Student: How can a binder satisfy a site where aromatic rings and other nonpolar groups lie among charged side chains? The target is a DUF427 domain-containing protein from Actinomycetota.

Target sequence: MSNTIELKTHEGLVKVLIGAVVIAESESAIQLLEGNLPACFYFPPGDVSSDLLTASTAVTHCPYKGNARYWHVTVDGVTHEDIVWAYDSPILSVSPIAGYMSFYNNRVQVVGLSK

Starting minibinder, 86 residues: SRLAEALANVEALSEEKLAKLSPELRELREKAVARLREAVANGEEDEGAIGLAMILYYVVHPHPGSEDFLSPDSPAARDEVQKFLN

In silico complex, binder last:
Amino acid sequence: MSNTIELKTHEGLVKVLIGAVVIAESESAIQLLEGNLPACFYFPPGDVSSDLLTASTAVTHCPYKGNARYWHVTVDGVTHEDIVWAYDSPILSVSPIAGYMSFYNNRVQVVGLSK
Amino acid sequence: SRLAEALANVEALSEEKLAKLSPELRELREKAVARLREAVANGEEDEGAIGLAMILYYVVHPHPGSEDFLSPDSPAARDEVQKFLN
């Protein structure tokens, strides 16, 4: 089953923050690894603060994962556009991330990771 | 094959997108594509080759999560392409 994209269940609590505001918190995040690129973490949607999210009209296509849709996050009156994405119907090889939400590592703080 | 499909995505990239690549990455891309074509012709399917084809697509076609690390002048992409060619 080995391929270029690898999924690993993360052990432990992970939080995602913008400033001092926690926007996601999970013990069930999935790490997605693409070769030597830094891990991208996918969160169960129930562990994301949905009251801070607004659906976006943006959609992108990745030939290796499928179609992504996006959300904005509003924190302290500031809207961070298209900062959250998810693949609702991902390609079979990455099916465990279906509906899971991910965040741009350079626009959020991720706490609880071991590097 | 999976490699052939990944290579097809790379070969379908428009000249407009390819023009964004740094001269160094563009030259390395040309060598890498030639090597990937040989692998496809020989029926080879290697995960490293597929991963390289994915990187060559991502540097000019951003998707969520990759654009933090891969860009048309990306040192990381250059390093991965060079490793493949060595």

Tutor: It has to cover the nonpolar surface while leaving polar groups with partners or access to water. All structures and outcomes here are computed from predicted interfaces, not measured. Each design edits the template, the best binder so far.

Student: What comes of p.Glu47Ser, p.Gly48Glu, p.Ile50Val and p.His63Gln?

Tutor: The design ranks about the same, so the template stays. In the binder's loop, Gln63 still touches target Cys62 but lacks histidine's hydrogen bond to target Lys65. The helix 4 edits mainly shuffle contacts near the target's N-terminus.

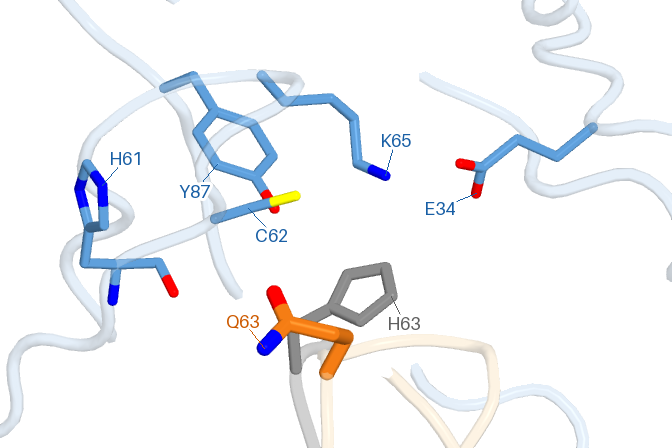
The p.His63Gln edit, with the old side chain gray, the new one orange, and target residues including Cys62 and Lys65 blue. Only one of the repeated predictions is pictured each time, with dashes for its possible hydrogen bonds; the discussion ignores those that don't recur across predictions.

Student: And p.Met54Arg with p.His63Gln?

Tutor: This pair ranks better and enters the template. On helix 4, Arg54 keeps methionine's contact with target Tyr64, loses target Ile5 and hydrogen-bonds to target Thr4. Gln63 now bonds to the backbone of target His61. Both new bonds may contribute, and neither edit is isolated.

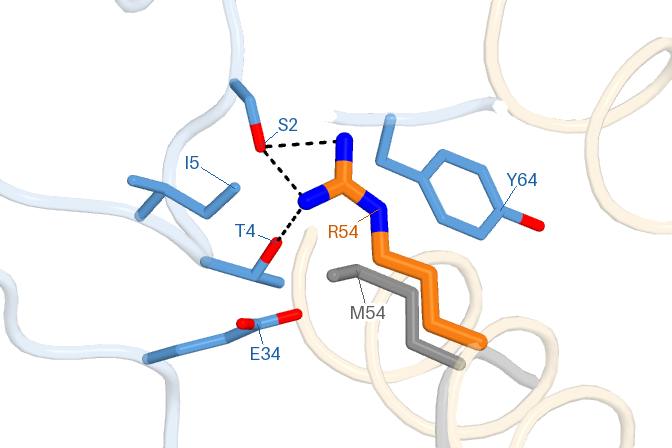
The p.Met54Arg edit beside target Thr4, Ile5, Glu34 and Tyr64.

Student: What about p.Glu47Gln and p.Arg54Val?

Tutor: They are expected to hurt, and the binder cannot be placed reliably. Valine's side chain cannot supply arginine's hydrogen bond to target Thr4, a plausible cause, though binder Glu47, which grazes the target, also changes.

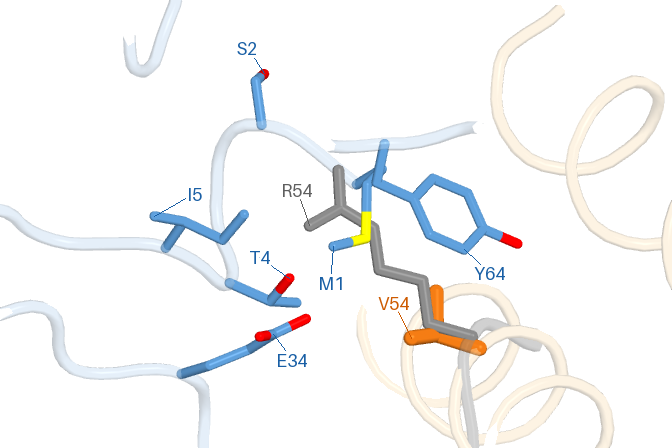
The p.Arg54Val edit near target Thr4, Glu34 and Tyr64.

Student: How do p.Ala6Ser and p.Glu45Asp fare?

Tutor: The ranking is essentially unchanged, and neither is kept. Ser6 on helix 1 only brushes target Tyr64, as alanine does, and binder loop position 45 has no lasting contact either way.

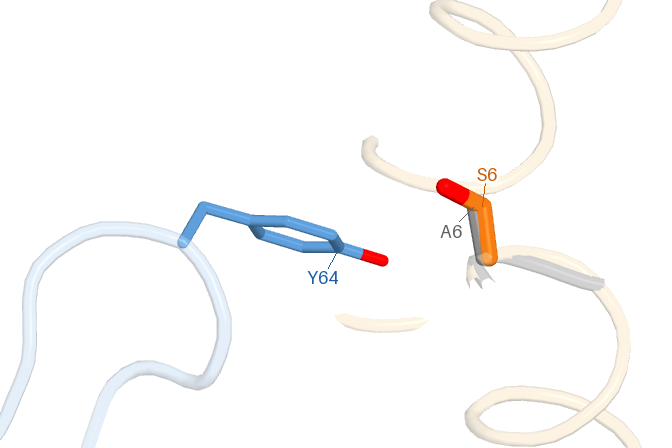
The p.Ala6Ser edit beside target Tyr64.

Student: What does p.Ile50Leu do alone?

Tutor: It is predicted to strengthen binding and is carried forward. Neither side chain at this helix 4 position steadily touches the target. Nearby, binder Arg54 trades its bond to target Thr4 for contact with target Glu34, so the effect may be indirect.

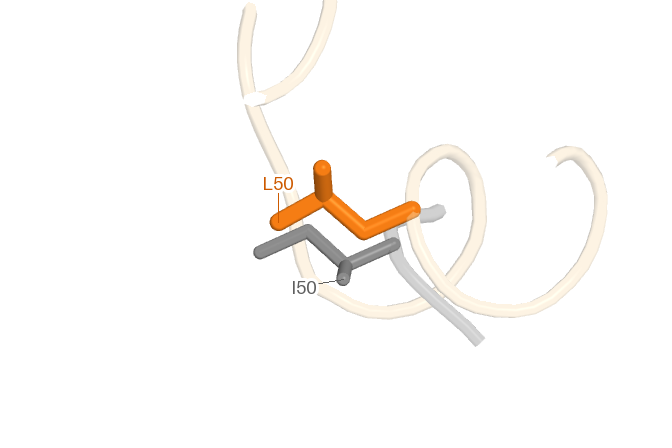
The p.Ile50Leu edit, with no target residue close enough to draw.

Student: And p.Tyr57His with p.Glu67Lys?

Tutor: That design ranks worse. His57 on helix 4 still meets target Pro63, but Lys67 in the loop loses glutamate's hydrogen bond to target Tyr104 and brings positive charge near target Arg107. Repulsion may contribute, as may the smaller ring at binder position 57.

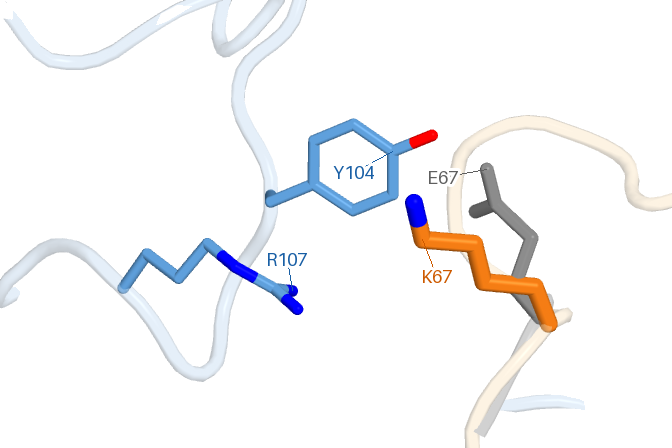
The p.Glu67Lys edit with target Tyr104 and Arg107.

Student: What follows from p.Ala6Ser, p.Glu47Asp, p.Ser66Val and p.Glu67Asp?

Tutor: Together they are expected to help, and all four join the template. Ser6 now hydrogen-bonds to target Tyr64, Val66 offers target Leu37 a greasier neighbor, and the shorter Asp67 keeps the bond to target Tyr104. Asp47 only skims the target. No single edit can take the credit.

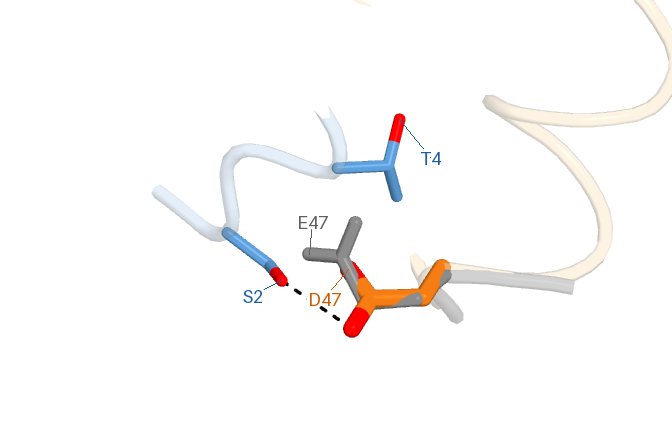
The p.Glu47Asp edit near target Ser2 and Thr4.

Student: What about p.Asn9Tyr, p.Arg54Asn, p.Asp67Glu and p.Glu80Asp?

Tutor: This ranks far worse, with no dependable binding geometry. In the template, Arg54 forms a salt bridge with target Glu34, which neutral asparagine cannot reproduce. The other edits may disturb contacts with target Pro63, Tyr104 and Asn36.

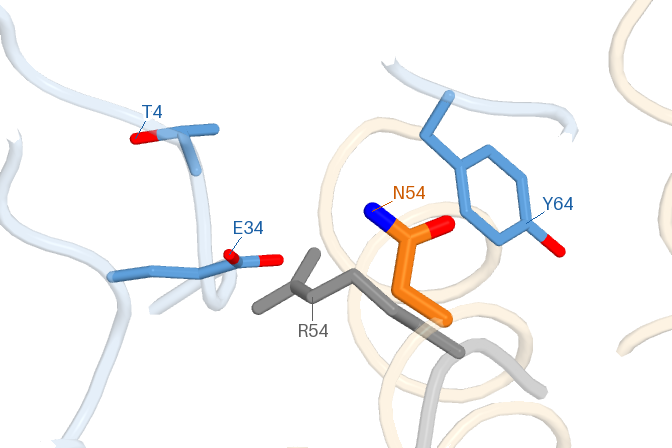
The p.Arg54Asn edit with target Thr4, Glu34 and Tyr64.

Student: And p.Arg54Lys with p.Pro62Phe?

Tutor: They are predicted to weaken binding greatly. Lys54 keeps the salt bridge, and Phe62 gains contact with target Thr60 and Tyr70, yet binder Asp67 loses its hold on target Tyr104. Replacing a rigid proline may reshape the loop, though lysine could share the blame.

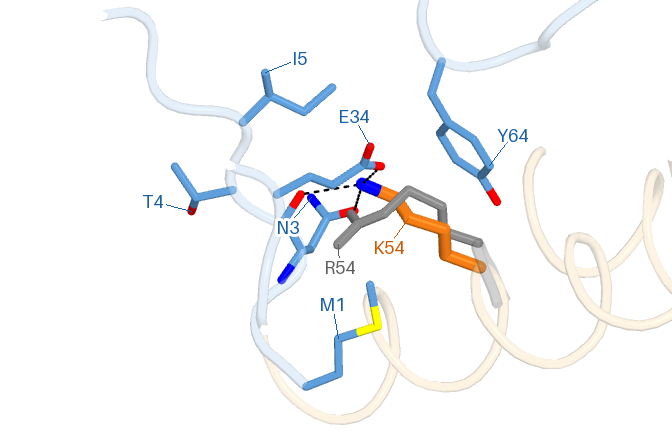
The p.Arg54Lys edit beside target Asn3, Glu34 and Tyr64.

Student: How do p.Pro64Val and p.Lys83Phe compare?

Tutor: They rank far worse, leaving the binder's placement uncertain. The template's loop rests Pro64 against target Tyr70 and Trp85, whereas Lys83 on helix 5 hardly reaches the target, so losing proline seems the likelier cause.

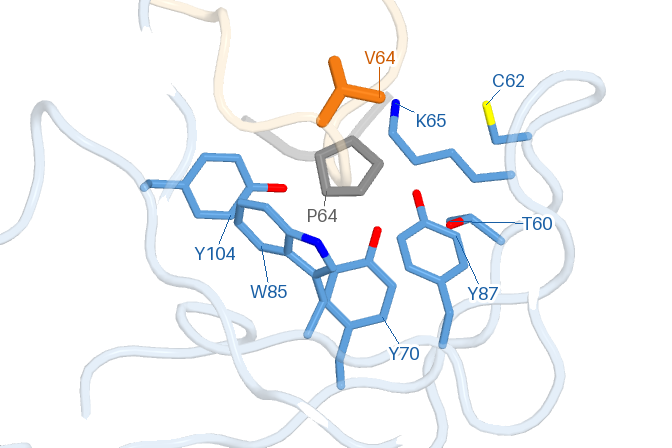
The p.Pro64Val edit near target Tyr70 and Trp85.

Student: What does p.Pro64Leu do by itself?

Tutor: It is expected to hurt badly, and no trustworthy complex emerges. Proline restrains the backbone and fits compactly against aromatic rings, so leucine probably sacrifices both loop shape and fit.

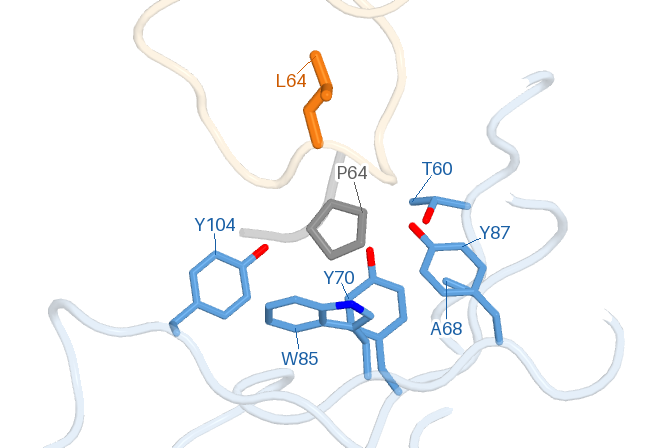
The p.Pro64Leu variant laid onto the earlier design's pose, near target Tyr70 and Trp85.

Student: And p.Asp67Leu?

Tutor: The design ranks far worse. Aspartate touches and hydrogen-bonds to target Tyr104, while leucine finds no stable partner. This lone edit suggests that the position needs a hydrogen-bond acceptor.

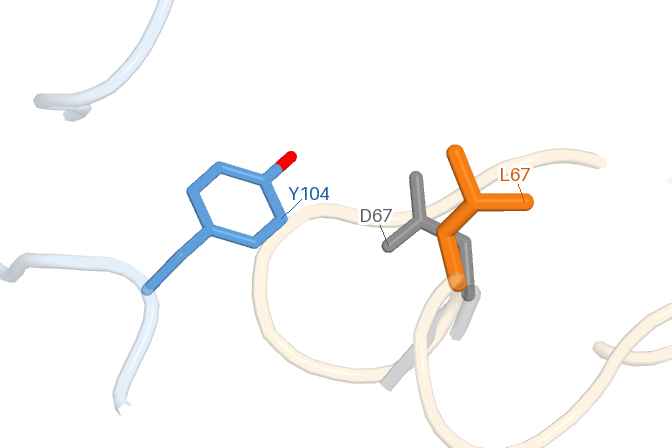
The p.Asp67Leu edit beside target Tyr104.

Student: What comes of p.Gln63Glu and p.Glu80Ala?

Tutor: Binding is predicted to weaken sharply. Glu63 gains a salt bridge to target Lys65 and a hydrogen bond to target Tyr87, but gives up the target His61 backbone. Ala80 on helix 5 loses the bond to target Asn36, and binder Asp67 leaves target Tyr104. The gains apparently cannot repay those losses.

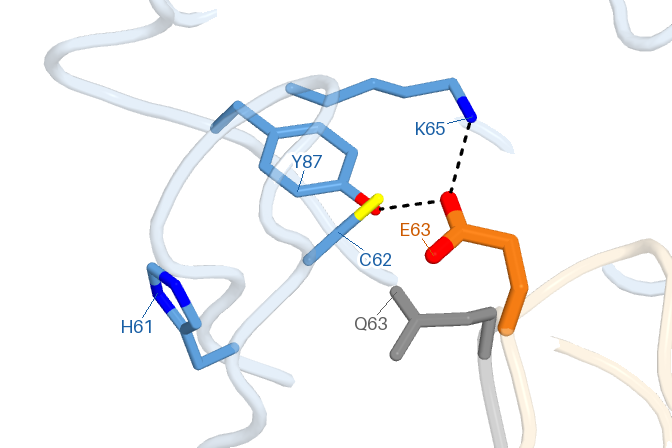
The p.Gln63Glu edit among target His61, Cys62, Lys65 and Tyr87.

Student: What about p.Leu13Ile and p.Val60Gly?

Tutor: This design ranks better and becomes the template. Neither position, one in a loop and one on helix 4, has a steady target contact before or after, so the contacts do not explain the gain.

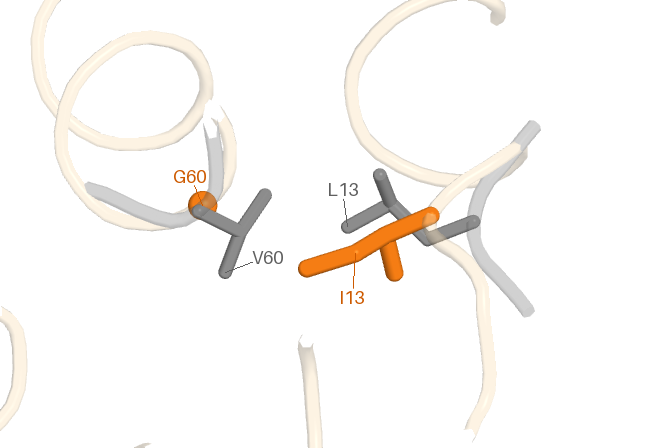
The p.Leu13Ile and p.Val60Gly edits, with no target residue close enough to draw.

Student: And p.Ala53Lys with p.Asp67Glu?

Tutor: The pair is expected to hurt considerably. Lys53 on helix 4 leans against target Tyr64, perhaps displacing binder Ser6, whose hydrogen bond there disappears. Glu67 still touches target Tyr104 but no longer bonds to it. Either loss could matter.

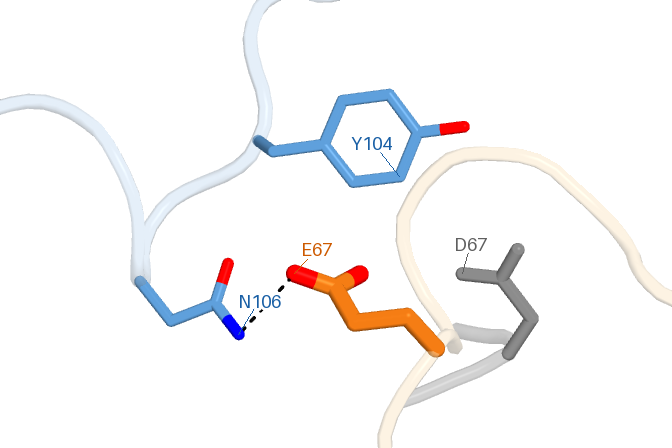
The p.Asp67Glu edit near target Tyr104 and Asn106.

Student: How do p.Tyr57Leu and p.Glu80Gln fare?

Tutor: They rank far worse, without a reliable bound arrangement. The template's Tyr57 lies against target Pro63 and bonds to the target His61 backbone, a double role leucine cannot fill. Gln80 may also alter the bond to target Asn36.

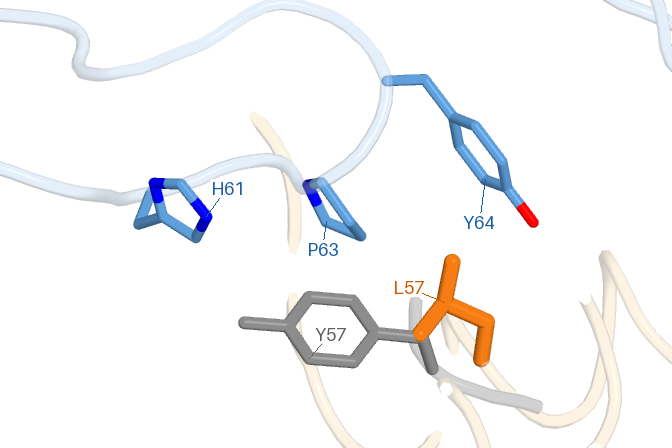
The p.Tyr57Leu edit with target His61, Pro63 and Tyr64.

Student: What about p.Tyr57His and p.Tyr58Glu?

Tutor: These are predicted to weaken binding severely, and where the binder sits is unclear. In the template, Tyr58 on helix 4 hydrogen-bonds to target Glu34 and Lys65 while nestling among target Leu37, Cys62 and Tyr64. Glutamate removes that ring and might repel target Glu34, though the histidine edit may cost something too.

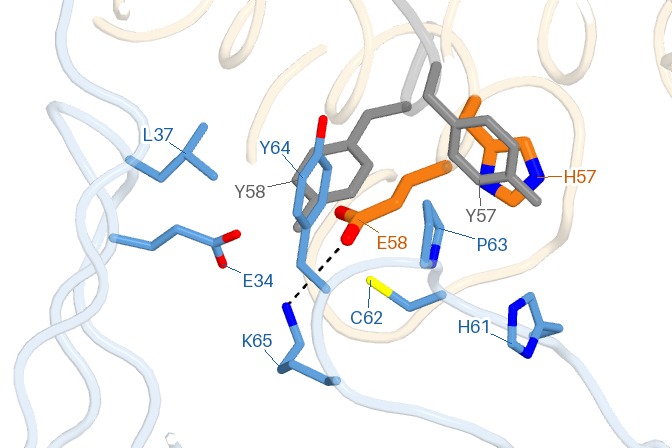
The p.Tyr58Glu and p.Tyr57His edits near target Glu34, Pro63, Tyr64 and Lys65.

Student: And p.Pro64Leu on the current template?

Tutor: It ranks far worse here too. Leucine meets target Thr60, His61 and Cys62 in place of target Tyr70 and Trp85, while binder Ser6, Tyr57 and Gln63 lose their existing hydrogen bonds. Despite some new contacts, the rearranged interface appears to fit less well.

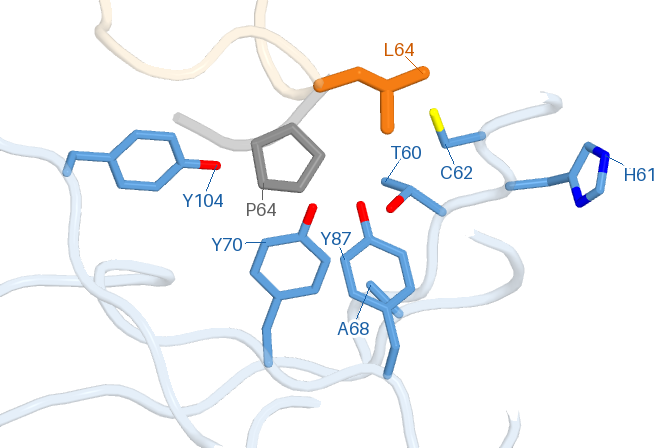
The p.Pro64Leu edit with target Thr60, His61, Cys62 and Tyr70.

Student: Which design is best overall?

Tutor: The template carrying p.Ala6Ser, p.Leu13Ile, p.Glu47Asp, p.Ile50Leu, p.Met54Arg, p.Val60Gly, p.His63Gln, p.Ser66Val and p.Glu67Asp. It ranks far better than the start, and its interface is predicted with confidence.

Final sequence: SRLAESLANVEAISEEKLAKLSPELRELREKAVARLREAVANGEEDDGALGLARILYYVGHPQPGVDDFLSPDSPAARDEVQKFLN

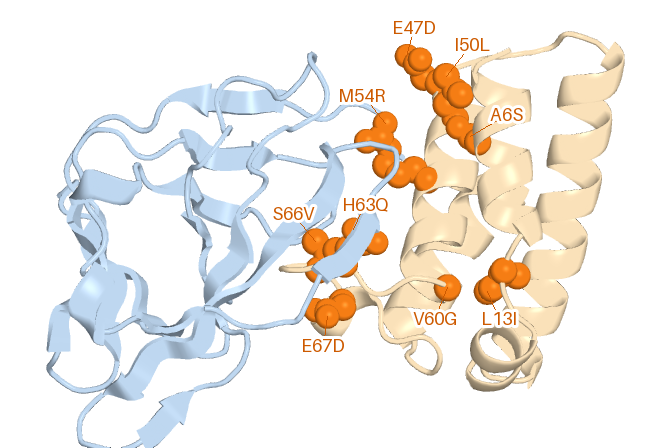
The final complex, with the target pale blue, the binder pale orange, and side chains that differ from the start as orange spheres.

Student: What does this target want from a binder?

Tutor: The predictions most clearly favor two binder loop residues: compact Pro64 against target Tyr70 and Trp85, and a hydrogen-bond acceptor, Asp67, at target Tyr104. Combined edits also support Arg54 pairing with target Glu34, Tyr57 and Tyr58 offering both rings and hydroxyls, Gln63 reaching the target His61 backbone, and Glu80 bonding to target Asn36. In the best model, small polar Ser6 bonds to target Tyr64, and nonpolar Ile55, Val66, Phe69 and Leu70 cover target Leu37. Leu50 and the pair Ile13 and Gly60 are favored without steady target contact.

The predictions argue against leucine at binder positions 64 and 67 and, less directly, against positive charge near target Arg107, replacing the two tyrosines, or buying new contacts at the cost of the loop's hydrogen bonds.